Substitutions in a minibinder against a bacterial thioredoxin domain-containing protein

Target, the thioredoxin domain-containing protein: MVLKYSTMLELQSNLIEFDLFNTISGENFSTDNLEETKPSLIMFICNHCPYVIHYHQQIQKLEKDFKDKLNLVAISSNDIVNYPQDGPEKMRLLWGELGLEFPYLYDETQDIAKKYKAECTPEFYLFNEDRKLVYRGRFDETSPGSGKDPDGKDLRDAMYCLIEGEKISSEQYPSMGCNIKWK

Starting minibinder, 67 residues: QDEEKEKLAYILQTGIFIAFQIPRKTESEEIKELAMEMINELFDELLKQSPEAYEEFVKKLNFGVNN

Predicted complex (target, then binder):
Amino acid sequence: MVLKYSTMLELQSNLIEFDLFNTISGENFSTDNLEETKPSLIMFICNHCPYVIHYHQQIQKLEKDFKDKLNLVAISSNDIVNYPQDGPEKMRLLWGELGLEFPYLYDETQDIAKKYKAECTPEFYLFNEDRKLVYRGRFDETSPGSGKDPDGKDLRDAMYCLIEGEKISSEQYPSMGCNIKWK
Amino acid sequence: QDEEKEKLAYILQTGIFIAFQIPRKTESEEIKELAMEMINELFDELLKQSPEAYEEFVKKLNFGVNN
């Protein structure tokens, strides 16, 4: 398990298209299923990563607060041979435990993570209504064992600015977490 | 055997707690990166030794239990 900081995908990049198995519905979910008039939040996570587990409660709050305002999508790209806890069945079970309903997609080939240049979990990518990248980086400044409860400040501030038509700050900080487990 | 595994898991958990203090004590990005790499190796070893202990430890960590 190697620490990674995100490489910070270039702002204004186009939303990268995907068509991946949705572990929650049992069917594929693609970028064509996103509501075209809404911004989109794409996150790369996995089940086992302590940096992701640290944010479980905040991810629940994201769905509660934003499900009617933005498309929410989570993607897991980890090798499941060496990390079976990250596999599709376990992904579905985790969502059930957390009471989450938005798509949790399995990137079996890891091609989508490579196209996003995702290096670690968690990583967050926020796209506006024109499908242009306006935020990428950390959820907030906290980490497991920091002694500080997560509040999602960095990401949530960007999301609120986007919804209200205000400019999102260009001061964006890389996410820190576990490396994506490449096959 | 079971006692030895419990001691190893305890030592790994203790190591993780201590190591999390290192990034807070330095301005050096290099030292922060090395510390986080060590922390990730300790998590990986704990998961390898006992998935059950790993799950319990991560839950304790998320409830703000450190020290």

The site took in the target's N-terminal residues Met1 to Tyr5, the stretch from His48 into the helix carrying Pro50, Tyr51, Ile53 and His54, the neighbourhood of Tyr83, and the loop from Pro144 to Gly147. The binder's first helix met that loop, its second ran across the N-terminus and Tyr51, and its third lay against Pro50 and Ile53.

All structures and effects here were computed, by comparing predicted interfaces, and none was measured. Each variant was made from and compared with the template, the best design up to that point.

1. N40Q/N62E/N66R was a predicted loss for binding. In the template, binder Asn40 lay against target Met1 and Leu3 and hydrogen-bonded to Tyr51, while binder Asn62 touched Ile53 and bonded to the His54 backbone. Binder Asn66, in the tail, had no lasting contact. The variant could not be placed reliably on the target. Longer polar side chains may have fitted poorly at 40 and 62, but the effects could not be separated.

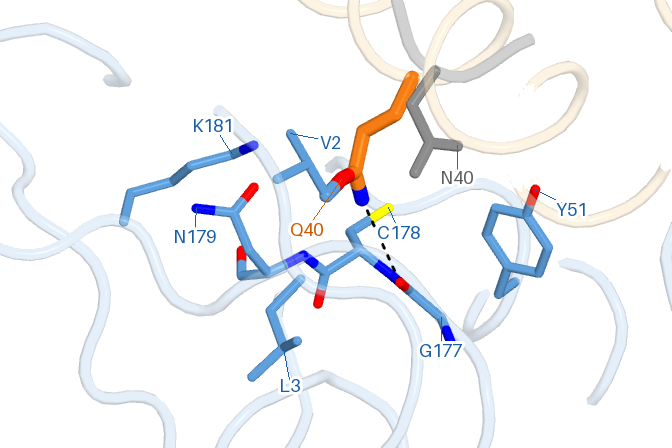
N40Q, with the old side chain in gray, the new one in orange, and target residues including Leu3, Tyr51 and Cys178 in blue. The close-ups each come from a single predicted structure, whose polar contacts are dashed; the text goes by what most predictions agree on, which may be fewer bonds.

2. Following R24S, the complex showed essentially unchanged predicted binding. Arg24, on the binder's first helix, had hydrogen-bonded to the backbone of target Gly145 and Ser146. The short serine made no persistent contact, while binder Glu37 came to touch target Val2. The arginine's bonds were apparently worth little, perhaps because water competes well at an exposed loop. The template kept Arg24.

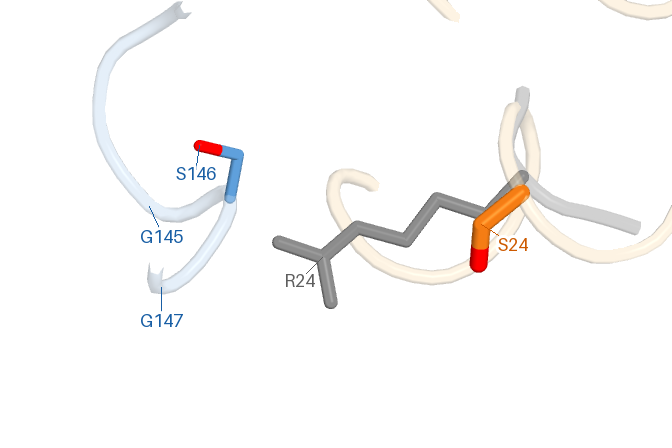
R24S beside target Gly145, Ser146 and Gly147.

3. Here E33M/D44V/N66S lowered predicted binding. On the binder's second helix, Glu33 had rested on target Tyr5 and Asp44 on target Met1. Both carboxylates became hydrophobic side chains, and no dependable complex emerged. These positions may need polar groups, although valine's low helix propensity could also have contributed.

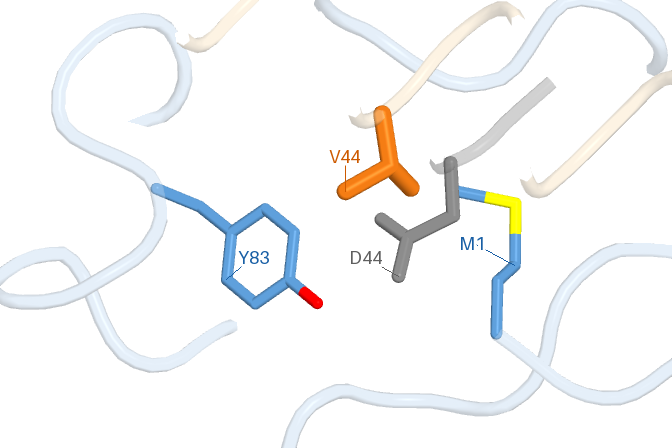
D44V with target Met1 and Tyr83.

4. In silico, N40L/K48H/F63Y raised affinity, and the variant became the template. Binder Leu40 gave up the asparagine's hydrogen bond to target Tyr51 but packed against Met1, Leu3, Pro50 and Tyr51, a nonpolar patch well suited to leucine. Binder positions 48 and 63 had no consistent contact before or after. The pose shifted: binder Asp44 gained a hydrogen bond to target Tyr83, while binder Arg24 and Asn62 lost theirs to Gly145 and His54. Leu40 was the likeliest contributor, though this substitution was not made alone.

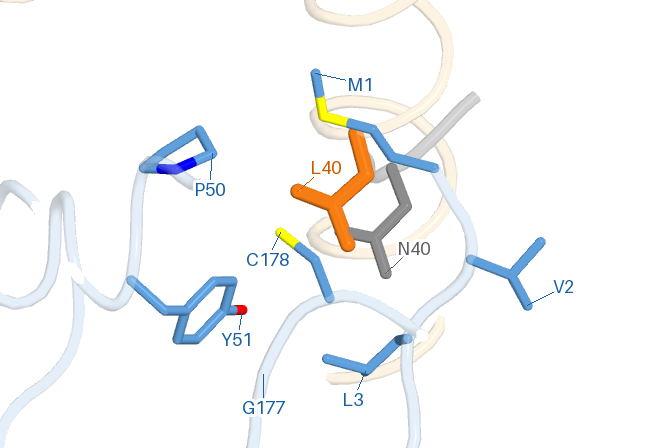
N40L among target Met1, Leu3, Pro50 and Tyr51.

5. L40E/F43Y/Y63F was a large predicted loss, and left the binder's position uncertain. A carboxylate replaced binder Leu40 at the nonpolar patch, and a hydroxyl was added to binder Phe43, which had lain on target Met1 and Pro50. Burying either group without a partner would be costly, a plausible cause of the drop. Binder Tyr63 had no stable contact to lose.

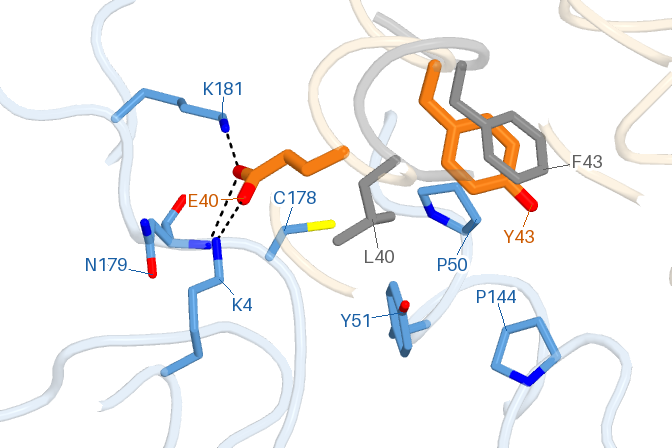
L40E and F43Y with target residues including Pro50, Tyr51, Pro144 and Cys178.

6. Following F20W/E37I/V58L, the modelled complex showed impaired binding. Binder Trp20 kept the phenylalanine's packing on target Pro144 and Gly145 and added a hydrogen bond to the Pro144 backbone. Binder Ile37 still touched target Leu3, and binder Leu58 still touched Ile53. The contacts did not explain the loss, and an extra hydrogen bond evidently did not ensure a better interface.

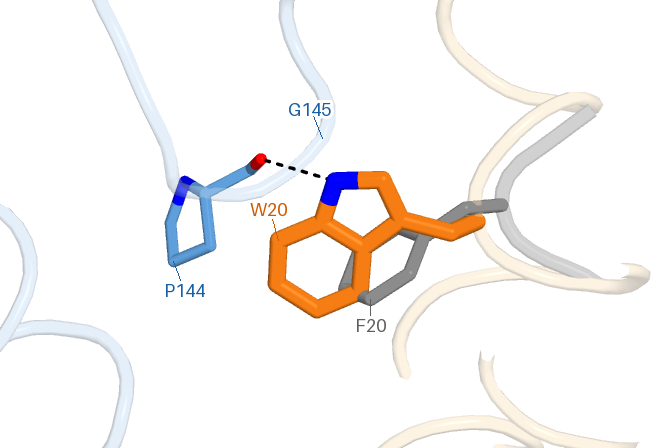
F20W against target Pro144 and Gly145.

7. Here D2E/Q49V/E55Y kept predicted binding about steady. Binder positions 2 and 49 stayed off the interface. Tyr55, on the third helix, reached target His48, Ile53 and Gln85, where the glutamate had made no lasting contact. Nearby, binder Val58 picked up target Pro50, binder Tyr63 picked up Gln57, and binder Asn62 moved from Ile53 to His54. This broader footprint brought no clear benefit, and the substitutions were not kept.

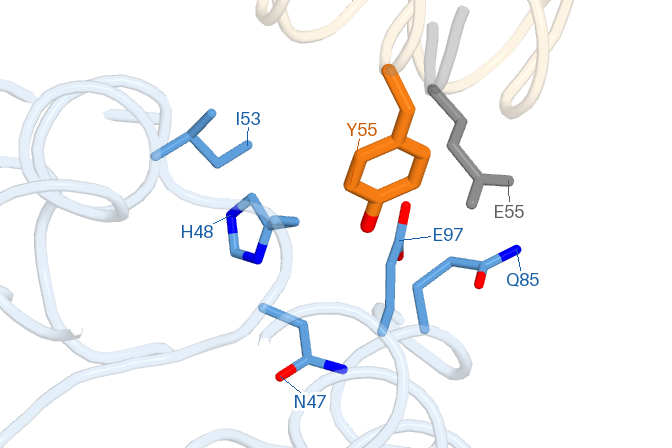
E55Y near target His48, Ile53 and Gln85.

8. In silico, F20V lowered affinity. The ring of binder Phe20 had covered target Pro144 and Gly145, whereas valine only grazed Gly145. Binder Glu33 also lost its packing on target Tyr5. Proline and glycine offer a shallow surface that suits an aromatic face, and valine was probably too short to reach it.

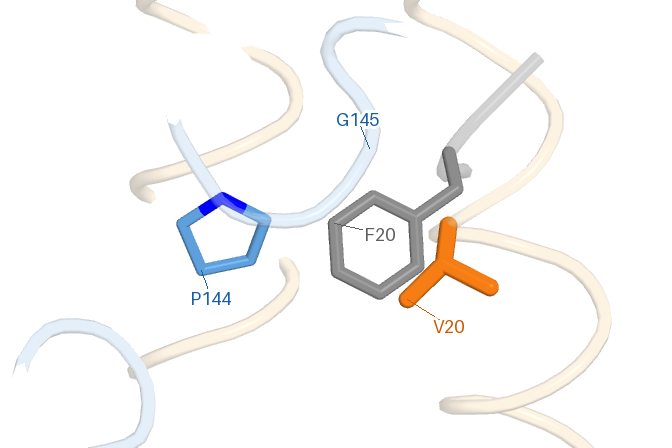
F20V opposite target Pro144 and Gly145.

9. Q21D/M36R/E56K was roughly binding-neutral in the prediction. Binder Met36 had packed on target Tyr51, and the arginine lay against Met176 instead, perhaps using its aliphatic stem much as a methionine would. Binder positions 21 and 56 remained free of the target despite their altered charges. The template was unchanged.

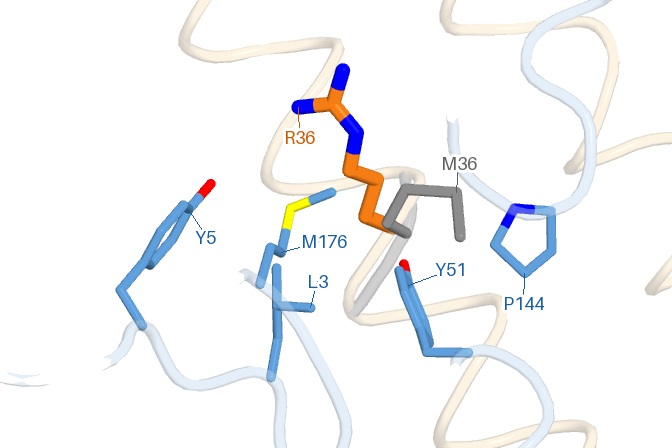
M36R with target residues including Tyr51, Pro144 and Met176.

10. Following E37K/Y54Q/V65E, the complex showed weaker predicted binding and no well-defined arrangement. Binder Tyr54 had packed on target Met1 and His48 and hydrogen-bonded to the His48 backbone. Glutamine can form hydrogen bonds but lacks the ring and its reach, which may have mattered. The charge reversal at binder Glu37, next to target Leu3, was another candidate, while binder Val65 had been clear of the target.

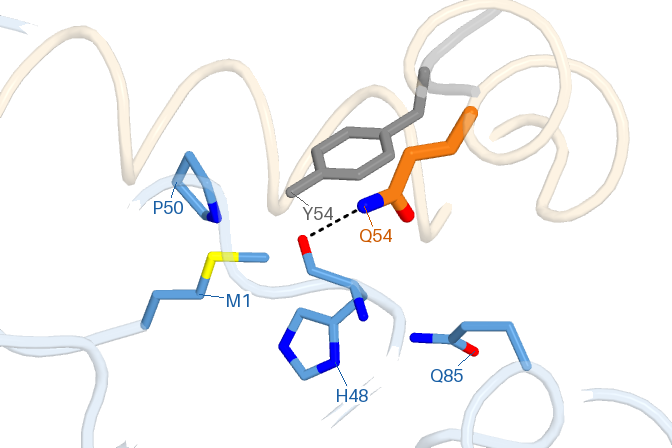
Y54Q with target Met1, His48, Pro50 and Gln85.

11. Here L40I lowered predicted binding. Binder Ile40 still met target Met1, Leu3 and Tyr51, but touched Val2 in place of Pro50. Since the two side chains are isomers, shape probably mattered more than hydrophobicity. Isoleucine branches closer to the backbone, which may have suited both the helix and this patch less well.

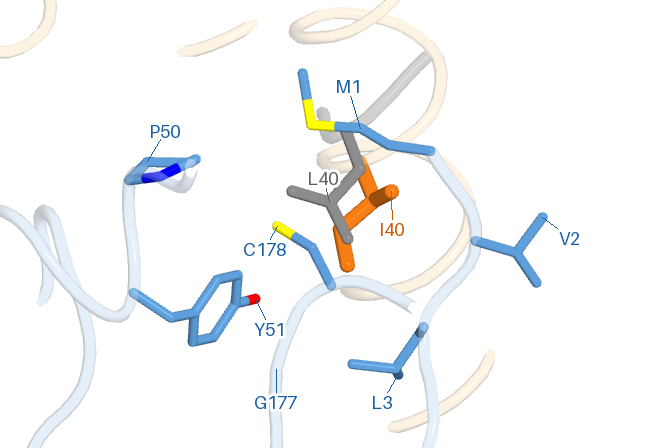
L40I among target Met1, Val2, Leu3, Pro50 and Tyr51.

12. In silico, E33D/D44Q/Y54V reduced affinity, and the binding mode became uncertain. In this template, binder Glu33 packed on target Leu3 and Tyr5 and hydrogen-bonded to Tyr5, while binder Asp44 bonded to the Met1 backbone and to Tyr83. Aspartate shortened the first side chain, glutamine lengthened and neutralised the second, and valine removed the ring and hydroxyl of binder Tyr54. Any of these could have disrupted a polar anchor.

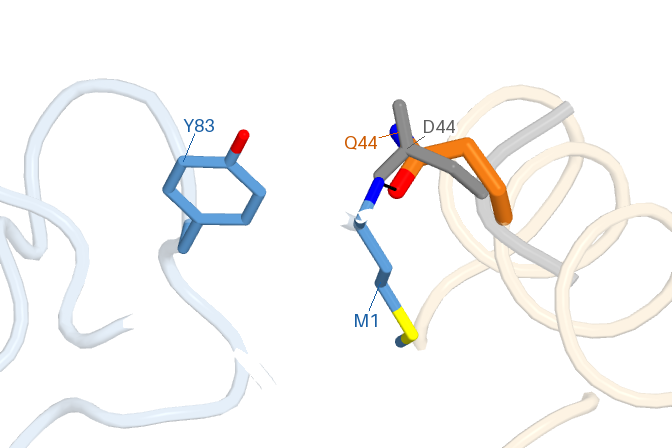
D44Q between target Met1 and Tyr83.

13. E33V/L40M/L47E was a predicted loss for binding, with no trustworthy placement on the target. Valine could not reproduce the bond from binder Glu33 to target Tyr5, and methionine was a more flexible occupant of position 40. Glutamate put a charge where binder Leu47 had packed on target His48, Tyr83 and Gln85. The loss could not be assigned to any one substitution.

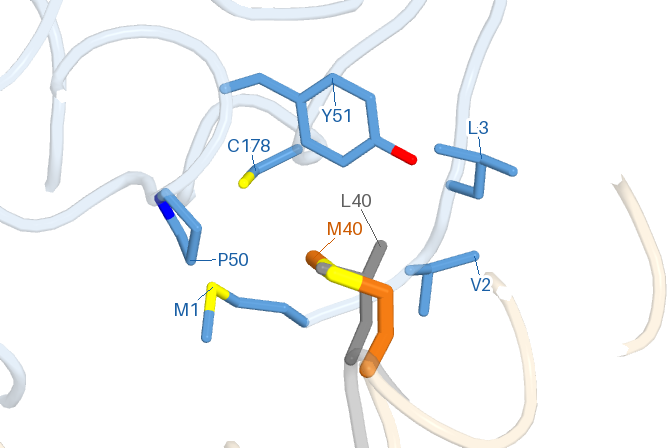
L40M with target residues including Met1, Leu3, Pro50 and Tyr51.

14. Following N62V, the complex showed greatly improved predicted binding, and this became the template. Binder Asn62 had been touching target Ile53 without its original backbone hydrogen bond, and valine packed on both Ile53 and His54. Binder Val58 also gained target Pro50, and binder Tyr63 now lay on Ile53 and hydrogen-bonded to His56. Exchanging an apparently unsatisfied amide for a compact hydrophobe probably let the third helix seat more closely.

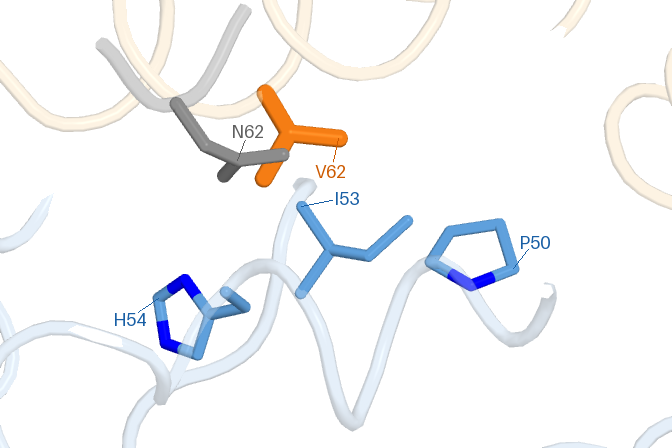
N62V against target Pro50, Ile53 and His54.

15. Here F20Y/V65I/N66F raised predicted binding, and all three substitutions were kept. Binder Phe20 had touched target Pro144, and tyrosine covered Gly145 as well and hydrogen-bonded to its backbone. In the tail, binder Val65 had brushed target Pro144, and binder Asn66 had touched Pro150 and bonded to His54, but neither replacement held a contact. Binder Pro23, Leu40 and His48 also lost their packing on target Gly145, Pro50 and Tyr83, respectively. Tyr20 was the most evident source of the gain, though its effect was not isolated.

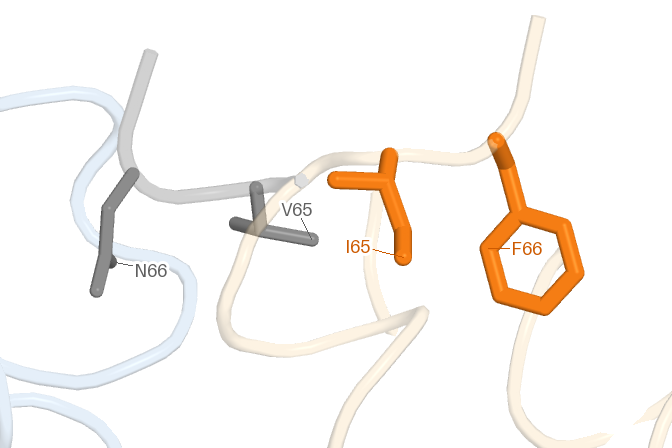
N66F and V65I, with the old binder laid onto the new pose and no target residue near enough to be drawn.

Variant 15 was the best design overall, with a confidently modelled interface and far better predicted binding than the start. It carried F20Y/N40L/K48H/N62V/F63Y/V65I/N66F.

Final minibinder: QDEEKEKLAYILQTGIFIAYQIPRKTESEEIKELAMEMILELFDELLHQSPEAYEEFVKKLVYGIFN

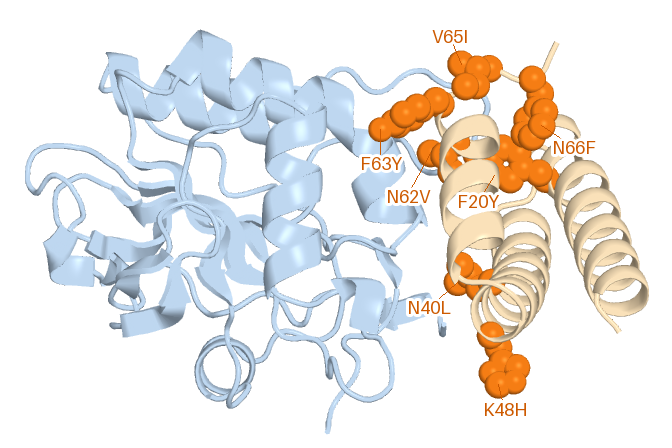
The final complex, with the target in pale blue, the binder in pale orange and the side chains that differ from the start as orange spheres.

For this target, the predictions favored a hydrophobic centre of well-matched shape. Binder position 40 did best with leucine, against target Met1, Leu3 and Tyr51, with binder Phe43 nearby on Met1 and Pro50. Valine at binder position 62, against target Pro50, Ile53 and His54, gave the clearest individual gain, and was flanked by Val58 and Tyr63. Binder position 20 was best served by phenylalanine or tyrosine over target Pro144 and Gly145.

Around this centre, the favored designs kept binder Glu33 bonded to target Tyr5, Asp44 to the Met1 backbone and Tyr54 to the His48 backbone, with Leu47 on target Tyr83. Every variant that altered these binder residues fared worse, though always alongside other substitutions. Binder positions 24, 36 and 55 appeared more tolerant.

The predictions argued most directly against valine at binder position 20 and isoleucine at 40. Less certainly, they argued against polar or charged replacements at 40, 43 and 47, and against a long, charged side chain at 62. Added contacts and hydrogen bonds did not by themselves ensure better predicted binding.